Engineer: What is the starting design, and how does it sit?

Analyst: It is a nanobody against bacterial aminodeoxychorismate/anthranilate synthase component 2. Every structure and binding outcome here comes from computation rather than experiment.

Engineer: The target sequence is: MPLLGICLGHQSIGYAFGGEVVRAERIMHGKVSPVEHDGKTIFAGLPNPFPAGRYHSLLVRPESLPSCLEVSARTAEGEIMGLRHRDYPVEGIQFHPESVLTPQGKRIFRNFLKHIRRKEHG

The starting nanobody is: QVQLVESGGGMVQPGGSLRLSCAASGFTFSDYSMSWVRRAPGKGPEWVSYISKDSSTILYADSVKGRFTISRDNAKNTLYLQMNSLKPEDTALYYCARVSKDLNRLPYWGQGTQVTVSS

Predicted complex (target, then binder):
């Protein structure tokens, strides 16, 4: 079953597959960061980087990321902003695509829905 | 081996200016977007500015917009940050960062150059 986890959901995916959730070095309360991405699945066709709204004090630790997860997005500071399971249709994003601070957010949702439809017919 | 060496930091009074340089070697500089990141005393890293490989996209953190100018010279493998109207809150260790093409690898940072703004 395809899954997109947002913020706490992203952290839950990281934890569930053997990663660590740790306190962020800078707590983000309604701040915008440029997010770099791999241009795949939910990020297809998005500007790179794109601005994203952030509202969190915890992050998935990059140094201990389990091998079954790959980084799909991050900040220039090295903070993981997106995860993808290498085998299952499971993705997470740390930022808030629904925020007014994330202008490209609707496109992320549309890309996810398009990805589900391809899996149904493939 | 990839190397990024920052220089041009120093002590300056509020309102002053500094120009930081980052010398790149061990990779094809013109193939990579670049960023400046800073770390103030007792705080985590903070993104400052971004420039695309061809300089067509340039971004600034709100805290430095209008005062800082990022640029690059691909022929000299060098990234620059012109910092004007400096404030005490700009005091930090400034790092040159290569934007990675492989998000599963940590970004490459240099050793940093110290900027201290005080009266």
């Amino acid at each position: 079953m395809p899954l997109l986890g947002i913020c706490l959901g992203h952290q839950s995916i990281g934890y569930a597959f053997g990663g660590e959730v740790v306190r962020a070095e800078r707590i983000m309360h309604g701040k915008v960061s440029p997010v770099e991405h791999d241009g795949k699945t939910i990020f297809a066709g998005l500007p790179n980087p794109f601005p994203a709204g952030r509202y969190h004090s915890l992050l998935v630790r990059p140094e201990s990321l389990p091998s079954c997860l790959e980084v799909s997005a991050r900040t220039a500071e090295g903070e993981i902003m997106g995860l993808r399971h290498r085998d299952y249709p499971v993705e997470g994003i740390q930022f808030h695509p629904e925020s007014v601070l994330t202008p490209q957010g609707k496109r992320i949702f549309r890309n996810f829905l398009k990805h589900i439809r391809r899996k149904e017919h493939g | 081996q990839v190397q990024l060496v920052e220089s041009g930091g120093g002590m300056v009074q509020p309102g002053g200016s500094l120009r930081l340089s980052c010398a790149a070697s061990g990779f094809t500089f013109s193939d990579y977007s670049m960023s400046w990141v800073r770390r103030a005393p007792g705080k985590g890293p903070e993104w400052v500015s971004y420039i695309s490989k061809d300089s067509s996209t340039i971004l600034y953190a709100d805290s430095v917009k209008g005062r800082f100018t990022i640029s690059r010279d691909n022929a000299k493998n060098t990234l620059y940050l012109q910092m004007n109207s400096l404030k005490p809150e700009d005091t930090a260790l400034y790092y040159c960062a290569r934007v990675s093409k492989d998000l599963n690898r940590l970004p490459y940072w240099g050793q940093g150059t110290q900027v201290t703004v005080s009266s």

Analyst: Numbering is sequential along each chain, with no antibody scheme. In the binder's CDR3 loop, Leu103 nestles among target His37, Asp38, Val71, Ser72 and Arg74. In its framework, Arg39 forms a salt bridge with target Glu25, while Pro45, Trp47 and Trp109 gather around target Glu77.

Engineer: What verdict would you give glutamate in place of binder Asn104?

Analyst: Unfavourable; predicted binding goes down. Asparagine rests against target Glu70 and hydrogen-bonds to the Val71 backbone. The variant has no reliable pose, but glutamate cannot donate a hydrogen bond, and Glu70 may repel it.

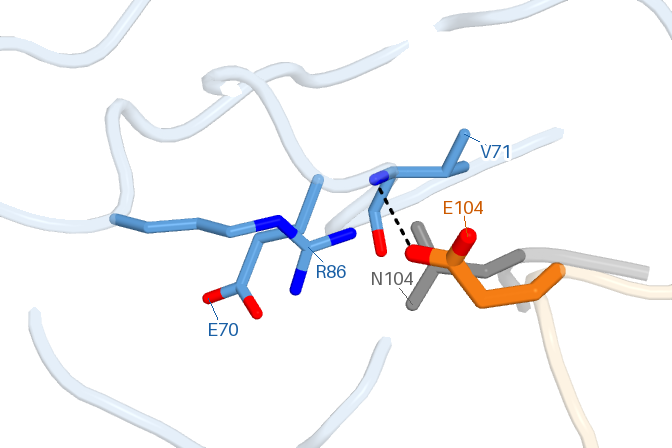
Glutamate (orange) in place of binder Asn104 (gray), with target Glu70, Val71 and Arg86 in blue. Only one of the repeated predictions is pictured each time, with dashes for its possible hydrogen bonds; the text goes by what most predictions agree on, which may be fewer bonds.

Engineer: How would you describe the impact of lysine in place of binder Tyr50?

Analyst: Negative, the prediction says. This CDR2 tyrosine lies against target Pro49, and with lysine the docking is uncertain. Aromatic rings pair well with proline, which a flexible, charged chain may not.

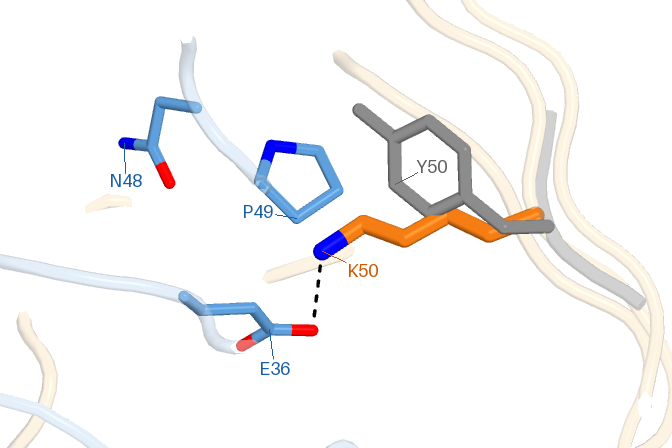
Lysine in place of binder Tyr50, with target Glu36, Asn48 and Pro49.

Engineer: Does alanine in place of binder Pro107 favour binding or disfavour it?

Analyst: Disfavours it, as modelled. Proline sits against target Arg74 and Gly78, whereas alanine yields no trustworthy pose. Losing the ring may loosen CDR3.

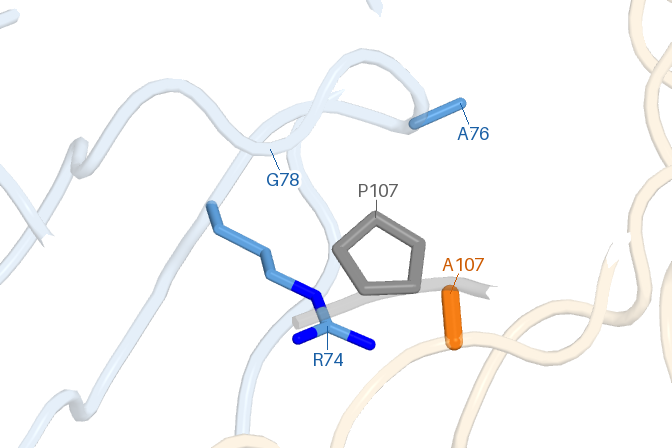
Alanine in place of binder Pro107, with target Arg74, Ala76 and Gly78.

Engineer: Does glutamate in place of that same Pro107 bring stronger binding than the parent's?

Analyst: No, predicted binding weakens. Target Arg74 might seem a natural charge partner, but no convincing complex emerges. Proline's shape probably matters more.

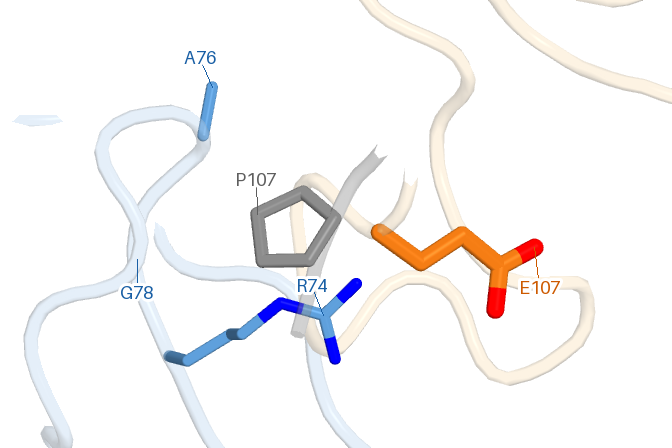
Glutamate in place of binder Pro107, overlaid on the parent's pose, with target Arg74, Ala76 and Gly78.

Engineer: What is your verdict on threonine in place of binder Asn104?

Analyst: Unfavourable; computed binding falls. The pose is unresolved, though threonine's shorter reach could put the target's Val71 backbone beyond hydrogen-bonding distance.

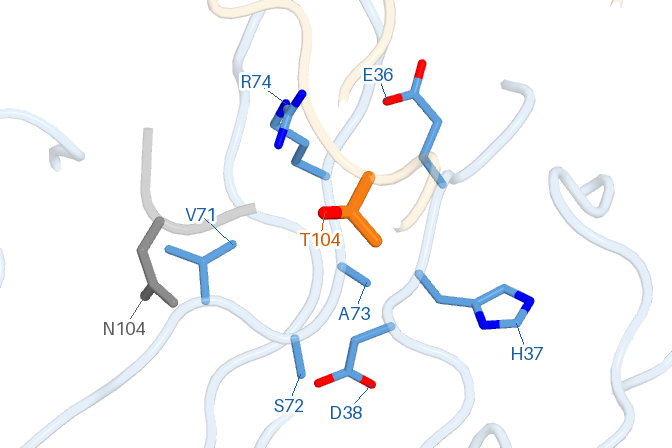
Threonine in place of binder Asn104, overlaid on the parent's pose, with target residues including Val71, Ser72 and Arg74.

Engineer: What impact does proline in place of binder Leu106 have?

Analyst: Positive, by prediction, and this variant becomes the parent. Leucine only grazes target Pro62 and Glu63, and proline only grazes Arg74, so contacts don't explain the gain. Proline may stiffen CDR3 in a useful shape.

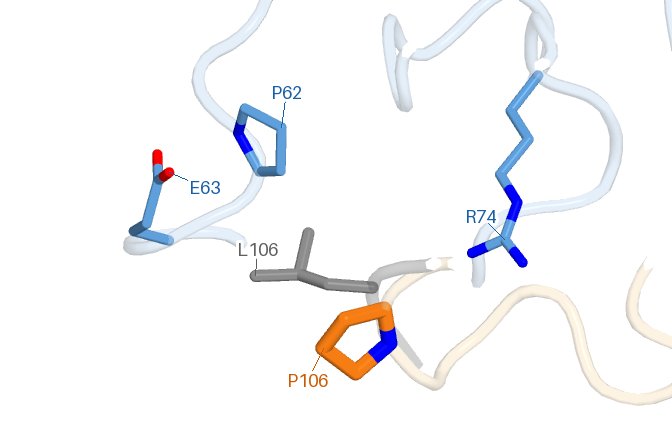
Proline in place of binder Leu106, with target Pro62, Glu63 and Arg74.

Engineer: Does histidine in place of binder Asn104 favour binding?

Analyst: It is predicted to disfavour it. No dependable pose results. Histidine can donate a hydrogen bond, but its ring may not line up with target Val71 as the amide does.

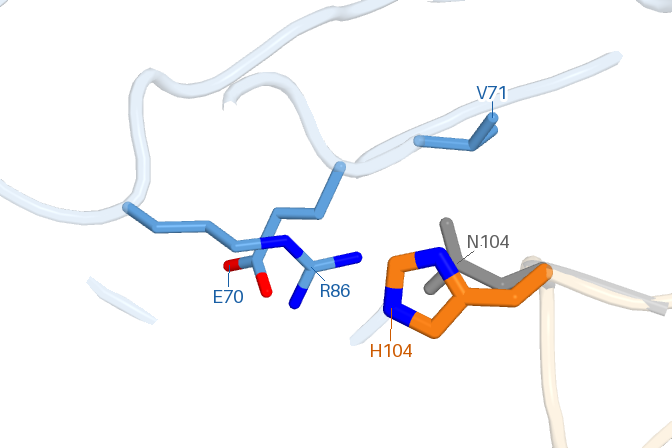
Histidine in place of binder Asn104, with target Glu70, Val71 and Arg86.

Engineer: Does tyrosine in place of binder Asn104 improve on the parent?

Analyst: No, modelled binding weakens sharply. The placement is uncertain, and a large ring plausibly fits poorly where asparagine meets target Glu70 and Val71.

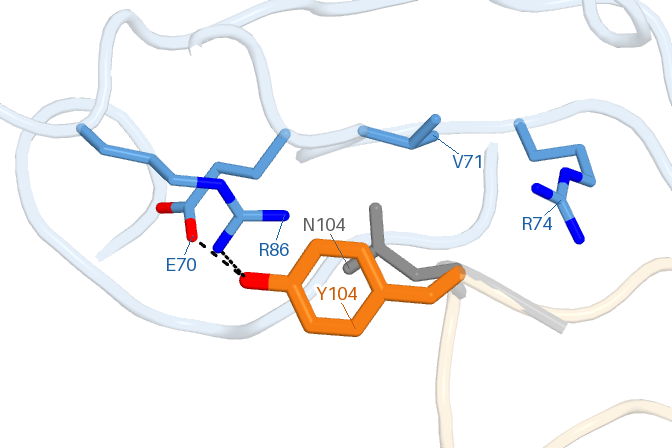
Tyrosine in place of binder Asn104, with target Glu70, Val71, Arg74 and Arg86.

Engineer: And the verdict on methionine in place of binder Asn104?

Analyst: Unfavourable; expected binding drops. Methionine leans on target Glu70 and Val71 but loses the backbone hydrogen bond, suggesting that packing alone cannot substitute for it.

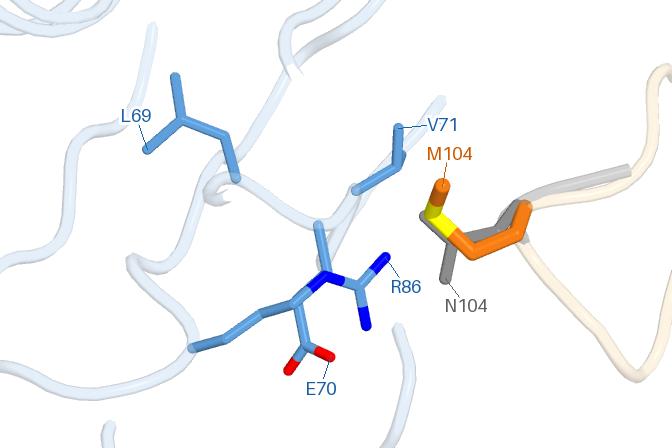
Methionine in place of binder Asn104, with target Leu69, Glu70, Val71 and Arg86.

Engineer: How would you describe the impact of tyrosine in place of binder Ser100?

Analyst: Strongly positive in the prediction, so this step is carried forward. Serine merely brushes target Arg74. Tyrosine lies against Glu36 and Arg74, makes a backbone hydrogen bond to Glu36, and hydrogen-bonds to the backbones of Thr75 and Gly78. Binder Arg105 and Pro107 lose their contacts with Arg74, but a ring that fills space and carries a hydroxyl apparently more than compensates.

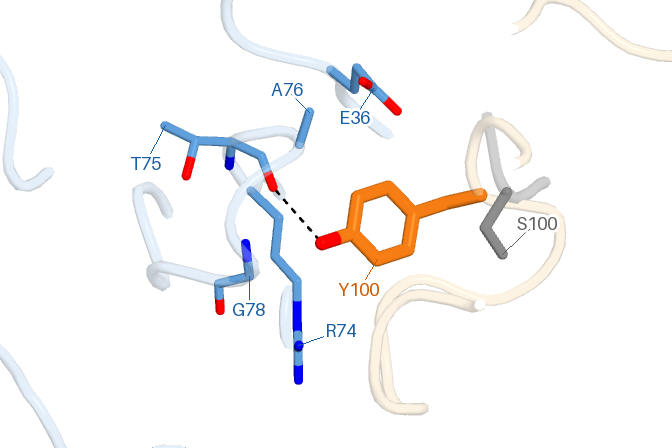
Tyrosine in place of binder Ser100, with target Glu36, Arg74, Thr75, Ala76 and Gly78.

Engineer: Does asparagine in place of binder Ser33 favour binding or disfavour it?

Analyst: Neither, it seems; predicted binding is about level, and the parent stays. Neither residue makes a lasting target contact from this CDR1 position.

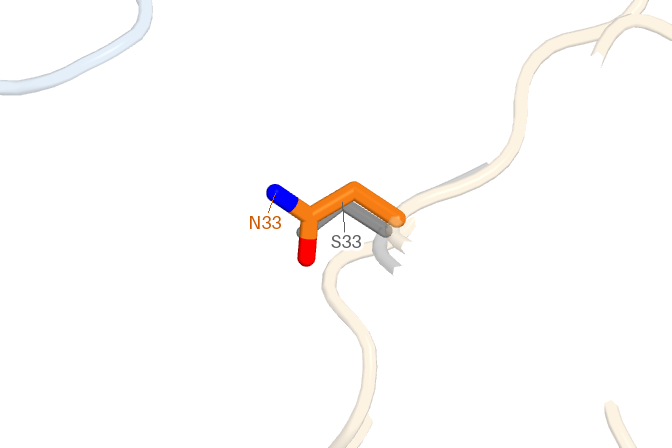
Asparagine in place of binder Ser33, with no target residue near enough to draw.

Engineer: Does aspartate in place of binder Ser35 bring stronger binding?

Analyst: No, computed binding weakens greatly. This CDR1 serine skims target Ala76. Aspartate presses against it but brings negative charge near target Glu36. Despite some contacts gained elsewhere, binder Arg39 loses its salt bridge, and Tyr100 loses its packing on target Glu36 and its bond to Thr75.

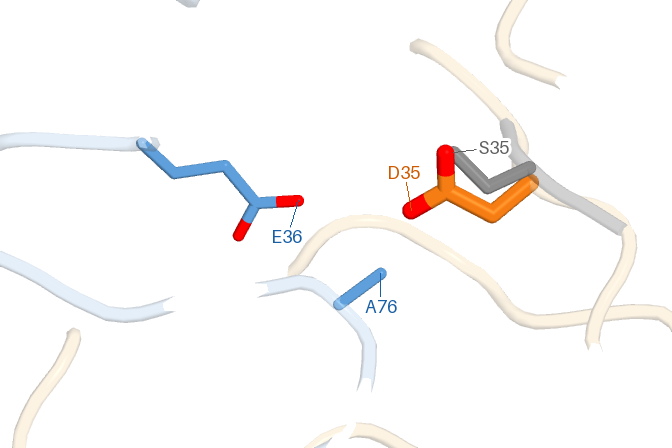
Aspartate in place of binder Ser35, with target Glu36 and Ala76.

Engineer: What verdict does arginine in place of binder Pro107 get?

Analyst: Very unfavourable; predicted binding falls steeply. Where proline rests on target Gly78, arginine forms a salt bridge with Glu36 but approaches the similarly charged Arg74. The pose shifts, and binder Val37, Arg39 and Glu46 lose contacts. Again, the compact ring seems to matter.

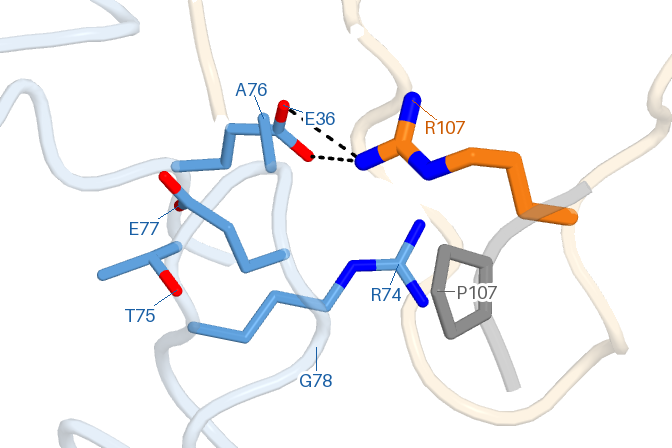
Arginine in place of binder Pro107, with target residues including Glu36, Arg74 and Gly78.

Engineer: What is the impact of arginine in place of binder Ser35?

Analyst: Negative, as modelled. Arginine gains a salt bridge with target Glu36, plus packing and a backbone hydrogen bond at Ala76, yet binder Val37, Arg39 and Glu46 lose contacts. Since both charges do worse than serine, limited room is a likely cause.

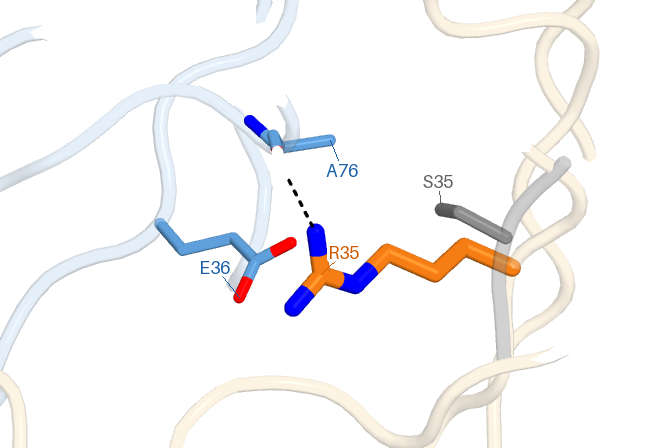
Arginine in place of binder Ser35, with target Glu36 and Ala76.

Engineer: Does glutamine in place of binder Leu103 favour binding or disfavour it?

Analyst: Disfavours it heavily, by prediction. Leucine contacts target His37, Asp38 and Val71 through Arg74, with a backbone hydrogen bond to Arg74. Glutamine hardly reaches Asp38, Val71 and Ser72, while binder Arg39 loses its salt bridge and Tyr100 its bonds to target Thr75 and Gly78. The niche appears to prefer a snug, nonpolar occupant.

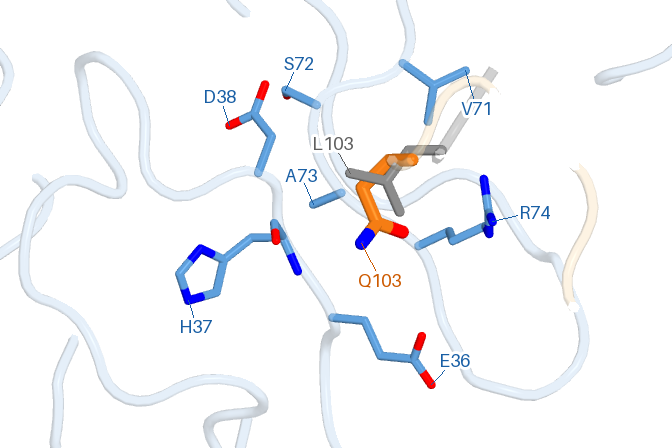
Glutamine in place of binder Leu103, with target Glu36 through Asp38 and Val71 through Arg74.

Engineer: Does tryptophan in place of binder Leu103 give stronger binding than the parent's?

Analyst: No, expected binding is far weaker. There is no credible pose to inspect, but tryptophan is probably too bulky for leucine's niche.

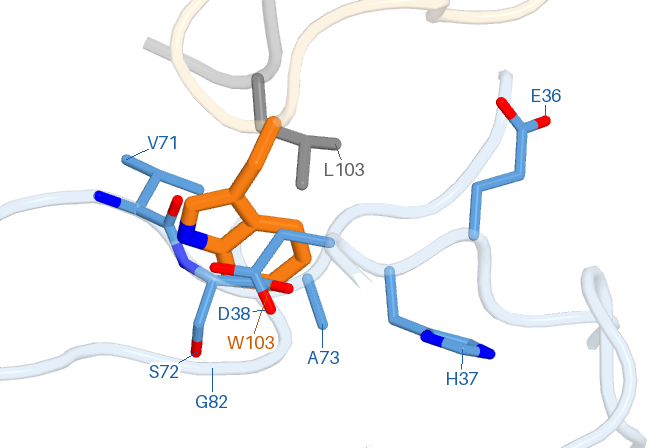
Tryptophan in place of binder Leu103, overlaid on the parent's pose, with target residues including His37, Asp38 and Val71.

Engineer: What verdict would you give leucine in place of binder Val99?

Analyst: Favourable; predicted binding goes up, and the replacement is kept. Leucine retains valine's contact with target Glu36 and also reaches Ala76. That extra packing seems to outweigh binder Tyr100's lost hydrogen bond to target Gly78.

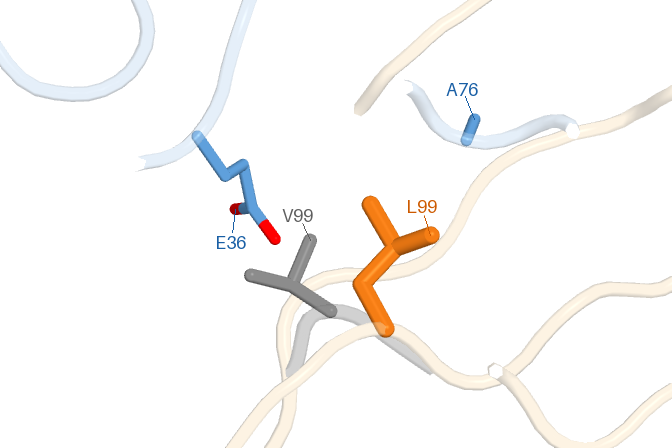
Leucine in place of binder Val99, with target Glu36 and Ala76.

Engineer: Which design is best overall?

Analyst: The one combining Leu99, Tyr100 and Pro106. It is predicted to bind far better than the start, with a confidently modelled interface. Its sequence is: QVQLVESGGGMVQPGGSLRLSCAASGFTFSDYSMSWVRRAPGKGPEWVSYISKDSSTILYADSVKGRFTISRDNAKNTLYLQMNSLKPEDTALYYCARLYKDLNRPPYWGQGTQVTVSS

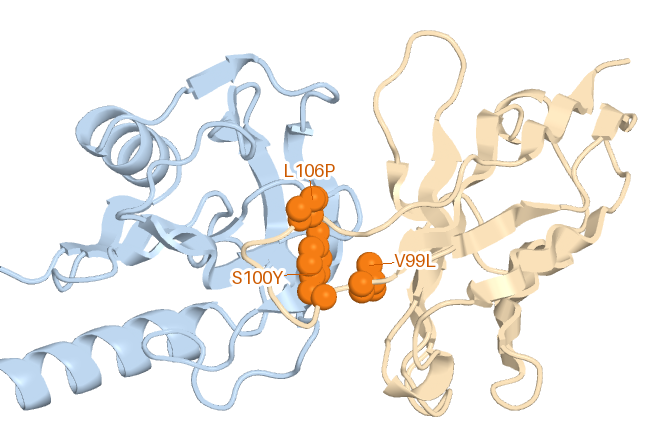
The final complex, with the target pale blue, the binder pale orange and side chains differing from the start as orange spheres.

Engineer: So what does this target want from a binder?

Analyst: The predictions favour a closely fitted CDR3. That means leucine at 99 to reach target Ala76, tyrosine at 100 to lie against Glu36 and Arg74 and bond to the Thr75 backbone, and leucine at 103 between His37 and Val71 through Arg74. Asparagine suits 104, where it bonds to the target's Val71 backbone, and prolines suit 106 and 107, perhaps by holding the loop's shape.

Elsewhere, they favour binder Tyr50 against target Pro49, a small residue at 35, and intact framework contacts, including Arg39 with target Glu25 and Trp47 with Glu77. They disfavour polar or oversized replacements at 103, like charges in close quarters, and new salt bridges to target Glu36 that come at the expense of the framework's contacts.